Student: The target is the protein with UniProt accession C3NG28, and its site is made of helices, loops and a little strand.

Target sequence: MLIIIRPSGEIALKSPRSRRNFEHTLANNIRSVIKEGKIWRSQGVLFLEVNDNNKNIEELSKVFGIASFSPVMSIKSYNNNLEDIINKAKEVFAEIVKGKIFSVRAKRIGSHNFTSLDVQRKVGEALYPFSRGVNLENPEVEVFIEIRNDVAYFYYKIIKGPRGLPVGVAGKTVVLFSGGIDSPVATWMMMKRGSIPVILNFNLGGSVHRKFVLEELSVLRKWSGGHKLKLFIVNGTDVLIKLSQIEKRNRVVMLKRVMYKVAERLCDKANAKSITTGESLSQVSSQTMTNLYVTEYGIKYPIFRPLIGFDKEEIVELARKIGTYEYSIKLPEYCAISTKARTSVELDEVLKDEENLNIDYEKVLENSEVIEI

Starting nanobody: EVQLVESGGGLVQPGGSLRLSCAASGFTFSRYYMSWVRQAPGKGLEWIGRIYTSGTTDYNPSLKSLVTISRDNSKNTLYLQMNSLRAEDTATYYCARWGRYLSDMFDIWGQGTTVTVSS

How do they meet?

Tutor: The structures and binding effects here are all computed, not measured. Numbering is sequential along each chain, with no antibody scheme. The binder's CDR2 lies against target Leu204 and Gly206, its framework covers target Ile241, and its CDR3 reaches target Leu240, Val252, Leu255 and the loop around Ser338.

Student: Do the binder mutations Thr56Tyr and Ile108Ser strengthen its hold?

Tutor: No, predicted binding gets slightly weaker. In CDR2, Tyr56 gains a hydrogen bond to target Ser207, where threonine had no stable partner. CDR3 position 108 makes no lasting contact either way. These contacts don't explain the decline.

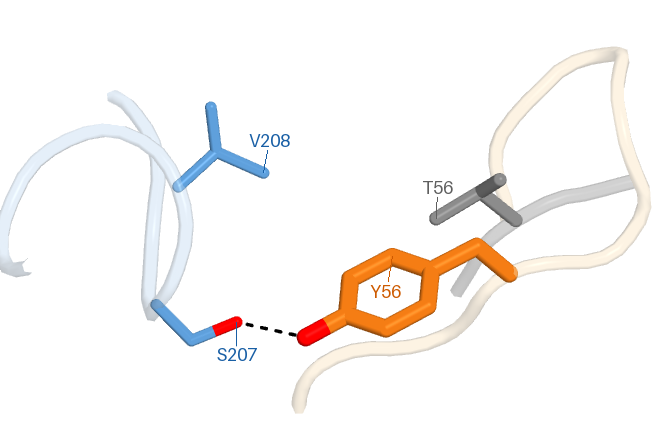
Thr56Tyr near target Ser207 and Val208, with the old side chain gray, the new orange and target residues blue. Throughout, dashed lines are the polar contacts of just the one model drawn; only those that persist from model to model count as bonds in the text.

Student: What do Asp58Ser and Asp104Tyr do to the interaction?

Tutor: They are predicted to loosen it greatly, leaving no reliable pose. In the starting design, Asp58 hydrogen-bonds to the backbone of target Gly206, and CDR3's Asp104 forms a salt bridge with target Lys248. Either loss could matter.

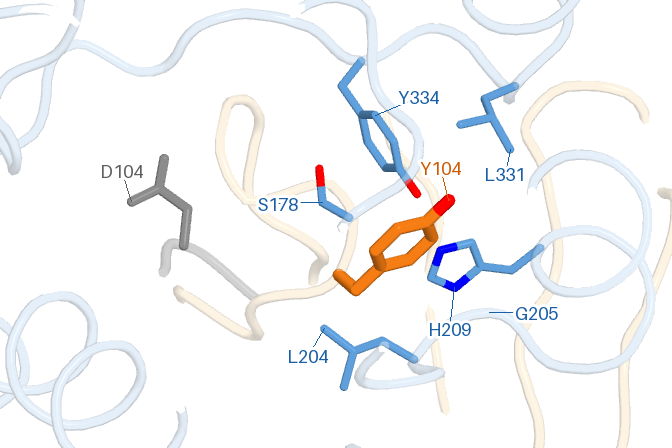
Asp104Tyr, with the old binder overlaid on the new pose, near target Leu204, His209 and Tyr334.

Student: Does combining Arg31Lys, Ser54Thr, Thr56Asp, Asp58Trp and Met105Leu enhance affinity over the start?

Tutor: Yes, predicted affinity rises slightly, making this the current lead. In CDR2, Trp58 trades a hydrogen bond for packing against target Gly206 and Asn235, while Asp56 hydrogen-bonds to target Tyr334, which Thr54 grazes. CDR1's Lys31 stays unengaged, and CDR3's Leu105 rests on target Leu240 as methionine did. No single mutation can take the credit.

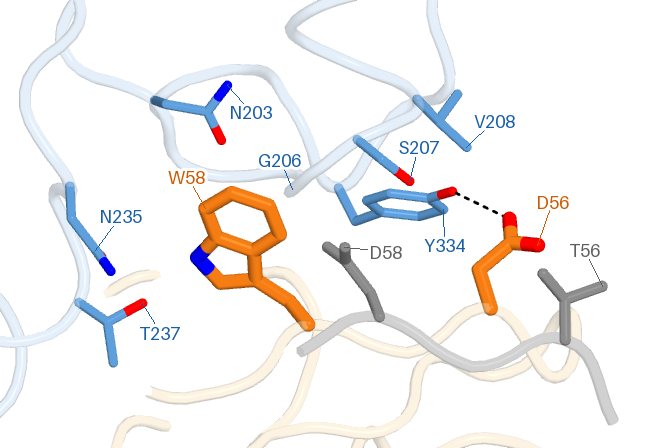
Asp58Trp and Thr56Asp near target Gly206, Asn235 and Tyr334.

Student: Is Trp58Asp with Tyr101Asn an upgrade?

Tutor: No, a predicted downgrade. Asp58 hydrogen-bonds to target Asn235 but gives up tryptophan's packing. In CDR3, Asn101 only brushes target Ser338, Thr339 and Lys340, where tyrosine lay snugly. Losing aromatic surface plausibly hurts.

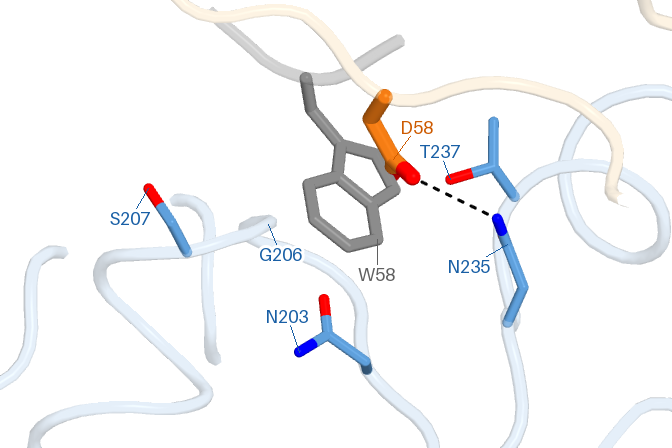
Trp58Asp near target Gly206, Asn235 and Thr237.

Student: Do Lys31Arg, Trp58His and Ser62Glu strengthen the hold?

Tutor: Yes, modelled binding is far stronger, and this becomes the current lead. The pose shifts. His58 packs against target Asn235 and Thr237 and hydrogen-bonds to Asp238, so a smaller, polar ring may suit this polar patch. Arg31 skims target Tyr334, and framework position 62 stays unengaged. The mutations' separate shares are unknown.

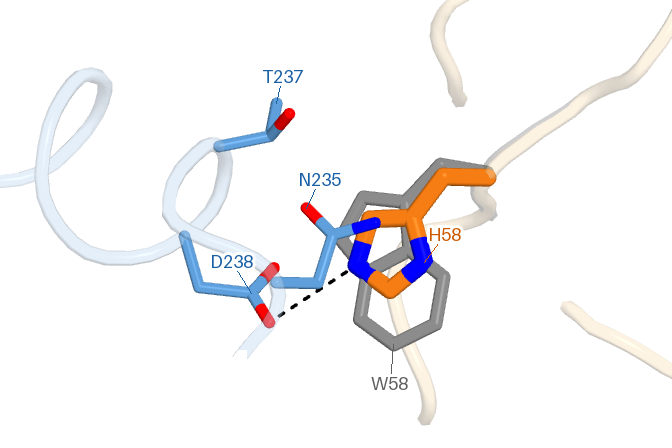
Trp58His, with the old binder overlaid on the new pose, near target Asn235, Thr237 and Asp238.

Student: What does Gly99Ser do to the interaction?

Tutor: It loosens it sharply in the prediction, and no dependable pose emerges. Gly99 in CDR3 only grazes target Tyr334, so lost contacts explain little. Glycine's flexibility may help the loop in this particular design.

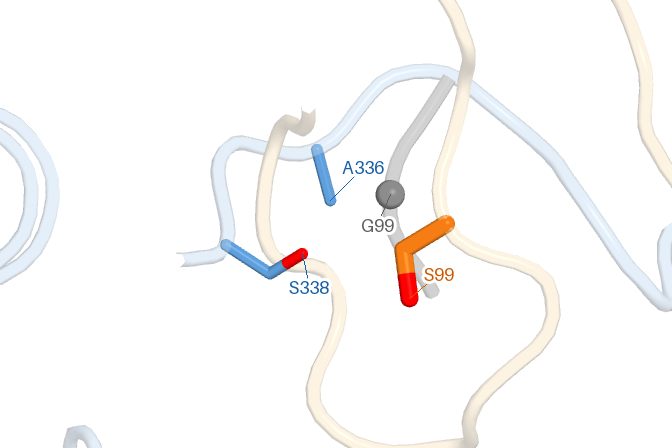
Gly99Ser, with the old binder overlaid on the new pose, near target Ala336 and Ser338.

Student: Does Gly99Ser with Leu102Ile enhance affinity over the current lead?

Tutor: No, expected affinity is greatly diminished, again without a reliable pose. The lead's Leu102 nestles against target Arg251, Val252 and Leu255 and pairs backbones with Ser338. Isoleucine there doesn't rescue the serine design.

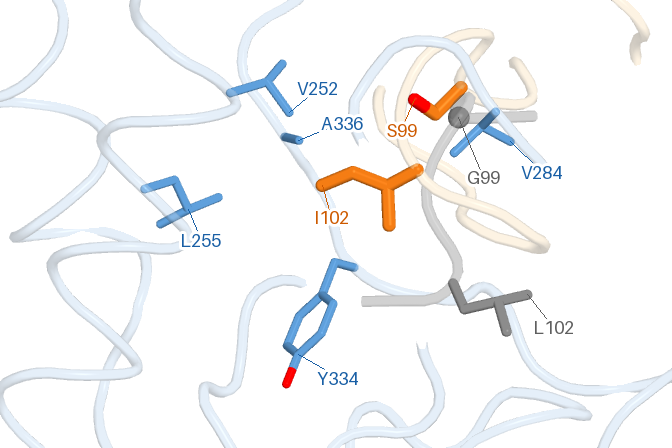
Leu102Ile and Gly99Ser, with the old binder overlaid on the new pose, near target Val252, Leu255 and Tyr334.

Student: Is the trio Gly99Ser, Leu102Ile and Ser103Glu an upgrade?

Tutor: No, a large predicted downgrade. Ile102 reaches target Leu240, Val252 and Leu255, but its backbone pairs with target Ala336 instead of Ser338. Glu103 bonds to target Ser338, losing serine's hydrogen bonds to Thr339 and Lys340. Binder Tyr33 and Trp98 also lose their bonds to target Tyr334. CDR3 seems to sit out of register with the target loop.

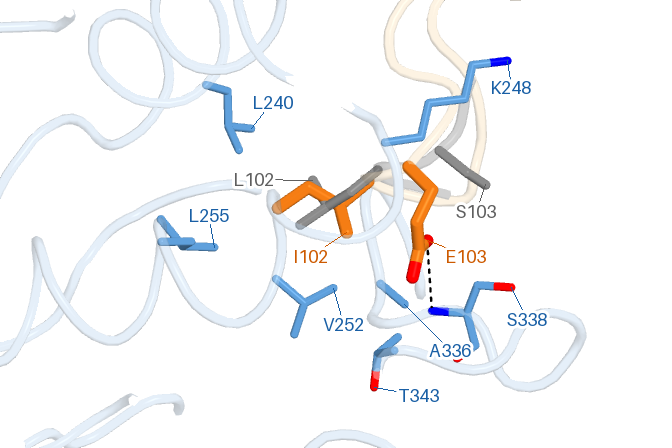
Leu102Ile and Ser103Glu near target Leu240, Lys248, Ala336 and Ser338.

Student: Do Thr54Val, Gly99Ser, Leu102Ile and Ser103Glu together strengthen the hold?

Tutor: Yes, computed binding strengthens slightly, and all four enter the current lead. Val54 swaps a hydrogen bond with target Ser207 for hydrophobic contact with Val208. Ser99 just brushes target Tyr334. Ile102 keeps the backbone pairing with target Ser338 and adds packing against Leu240 and Ile337, while Glu103 hydrogen-bonds to target Thr339 and the backbones of Lys340 and Ala341. Only Thr54Val separates this from the previous design, so it appears to help in this combination.

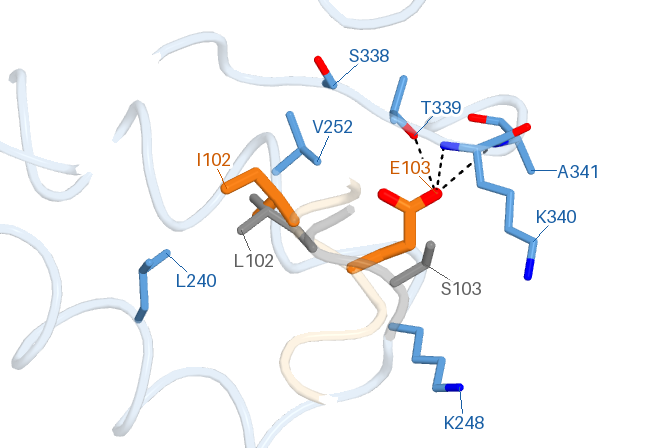
Ser103Glu and Leu102Ile near target Leu240, Ser338, Thr339 and Lys340.

Student: What do Arg50Tyr, Val54Thr and Glu62Ser do to the interaction?

Tutor: They loosen the modelled interaction greatly. In CDR2, Arg50 hydrogen-bonds to target Thr237 and the Leu204 backbone, whereas Tyr50 bonds to target Asn235 and Asp238. Thr54 scarcely reaches target Val208, and position 62 remains unengaged. A rigid ring may be unable to reproduce arginine's bridge.

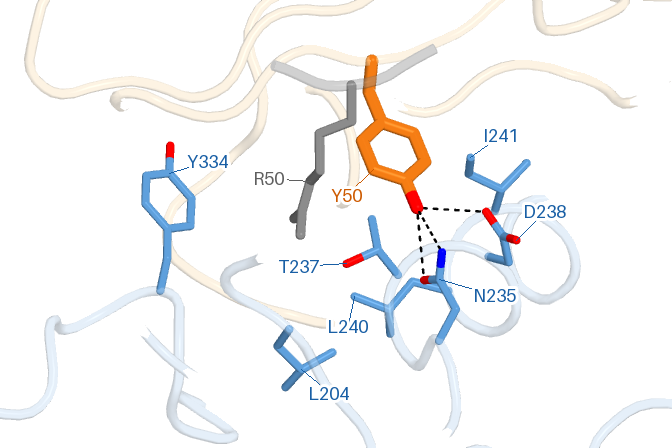
Arg50Tyr near target Leu204, Asn235, Thr237 and Asp238.

Student: Does Glu62Ser with Ile108Ser enhance affinity?

Tutor: No, predicted affinity is comparable, and the current lead stays. Neither position engages the target steadily, before or after.

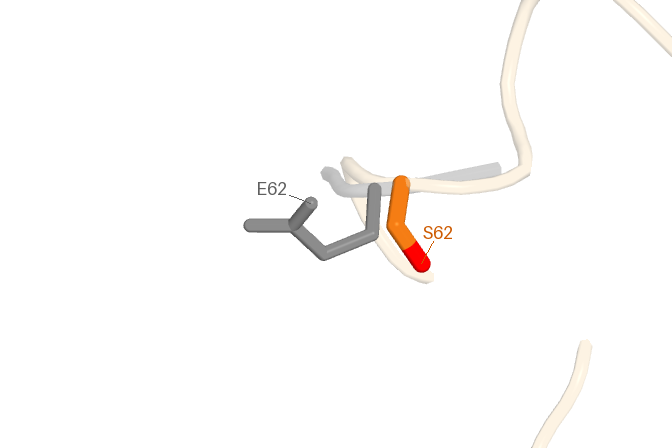
Glu62Ser, with no target residue close enough to draw.

Student: Is Trp98Tyr an upgrade?

Tutor: No, a large computed downgrade, with no trustworthy pose. CDR3's Trp98 spans target Thr237, Leu240, Ile241 and Tyr334, with a backbone hydrogen bond to the last. Tyrosine is probably too small to cover both helix and loop.

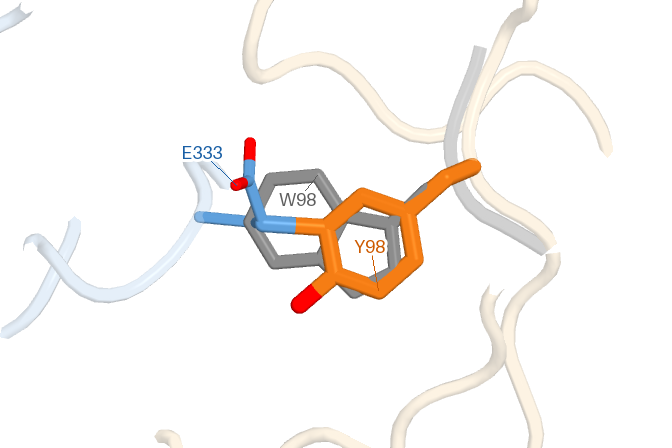
Trp98Tyr, with the old binder overlaid on the new pose, near target Glu333.

Student: Do Tyr52Thr and Glu103Thr strengthen the hold?

Tutor: No, predicted binding stays roughly where it was, so neither is kept. In CDR2, Thr52 loses tyrosine's packing against target Gly205 and Gly206 and its bond to Thr237. Thr103 exchanges glutamate's bonds along the target loop for bonds to Ser338, and touches target Leu243. Gains may offset losses.

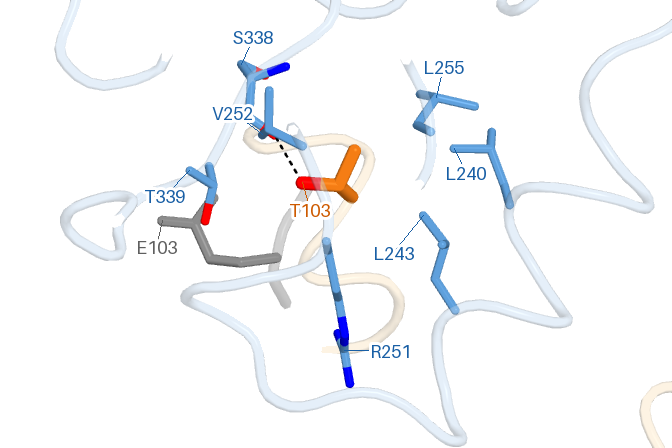
Glu103Thr near target Leu243, Arg251 and Ser338.

Student: What do Val54Thr and Glu62Ser do to the interaction?

Tutor: Nothing notable; the predicted interaction holds, and the current lead stays. Thr54 only skims target Ser207 and Val208, so valine's packing looks dispensable here. Yet only Glu62Ser distinguishes this design from the much poorer Gly99Ser, Leu102Ile and Ser103Glu trio, a gap that position's lack of contacts leaves unexplained. This result also singles out Arg50Tyr as the damaging mutation when it accompanies these two.

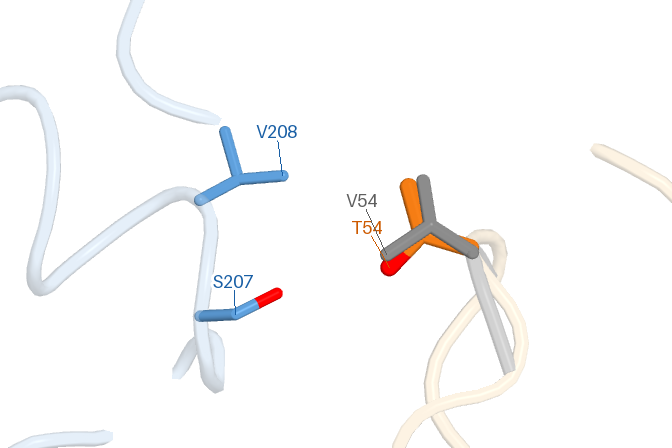
Val54Thr near target Ser207 and Val208.

Student: Which design is best overall?

Tutor: The current lead, predicted to bind far better than the start. It carries Ser54Val, Thr56Asp, Asp58His, Ser62Glu, Gly99Ser, Leu102Ile, Ser103Glu and Met105Leu.

Final sequence: EVQLVESGGGLVQPGGSLRLSCAASGFTFSRYYMSWVRQAPGKGLEWIGRIYTVGDTHYNPELKSLVTISRDNSKNTLYLQMNSLRAEDTATYYCARWSRYIEDLFDIWGQGTTVTVSS

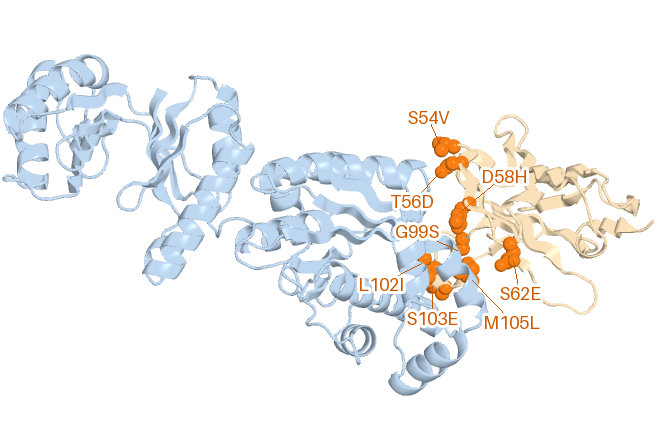
The final complex, with the target pale blue, the binder pale orange and mutated side chains as orange spheres.

Student: What does this target want from a binder?

Tutor: The predictions most clearly favor Trp98, broad enough to span target Leu240, Ile241 and Tyr334, and Arg50, bridging target Leu204 and Thr237. Evidence from combined mutations supports a polar ring at binder position 58, an aromatic at 101, a branched hydrophobe at 102, and Asp104 facing target Lys248 and Lys340. Binder position 103 accepts several hydrogen-bonding side chains, while 54 and 99 depend on context.

They disfavor tyrosine at binder positions 50 or 98, Gly99Ser on its own, and combinations that pull CDR3 out of register with the target's Ser338 loop.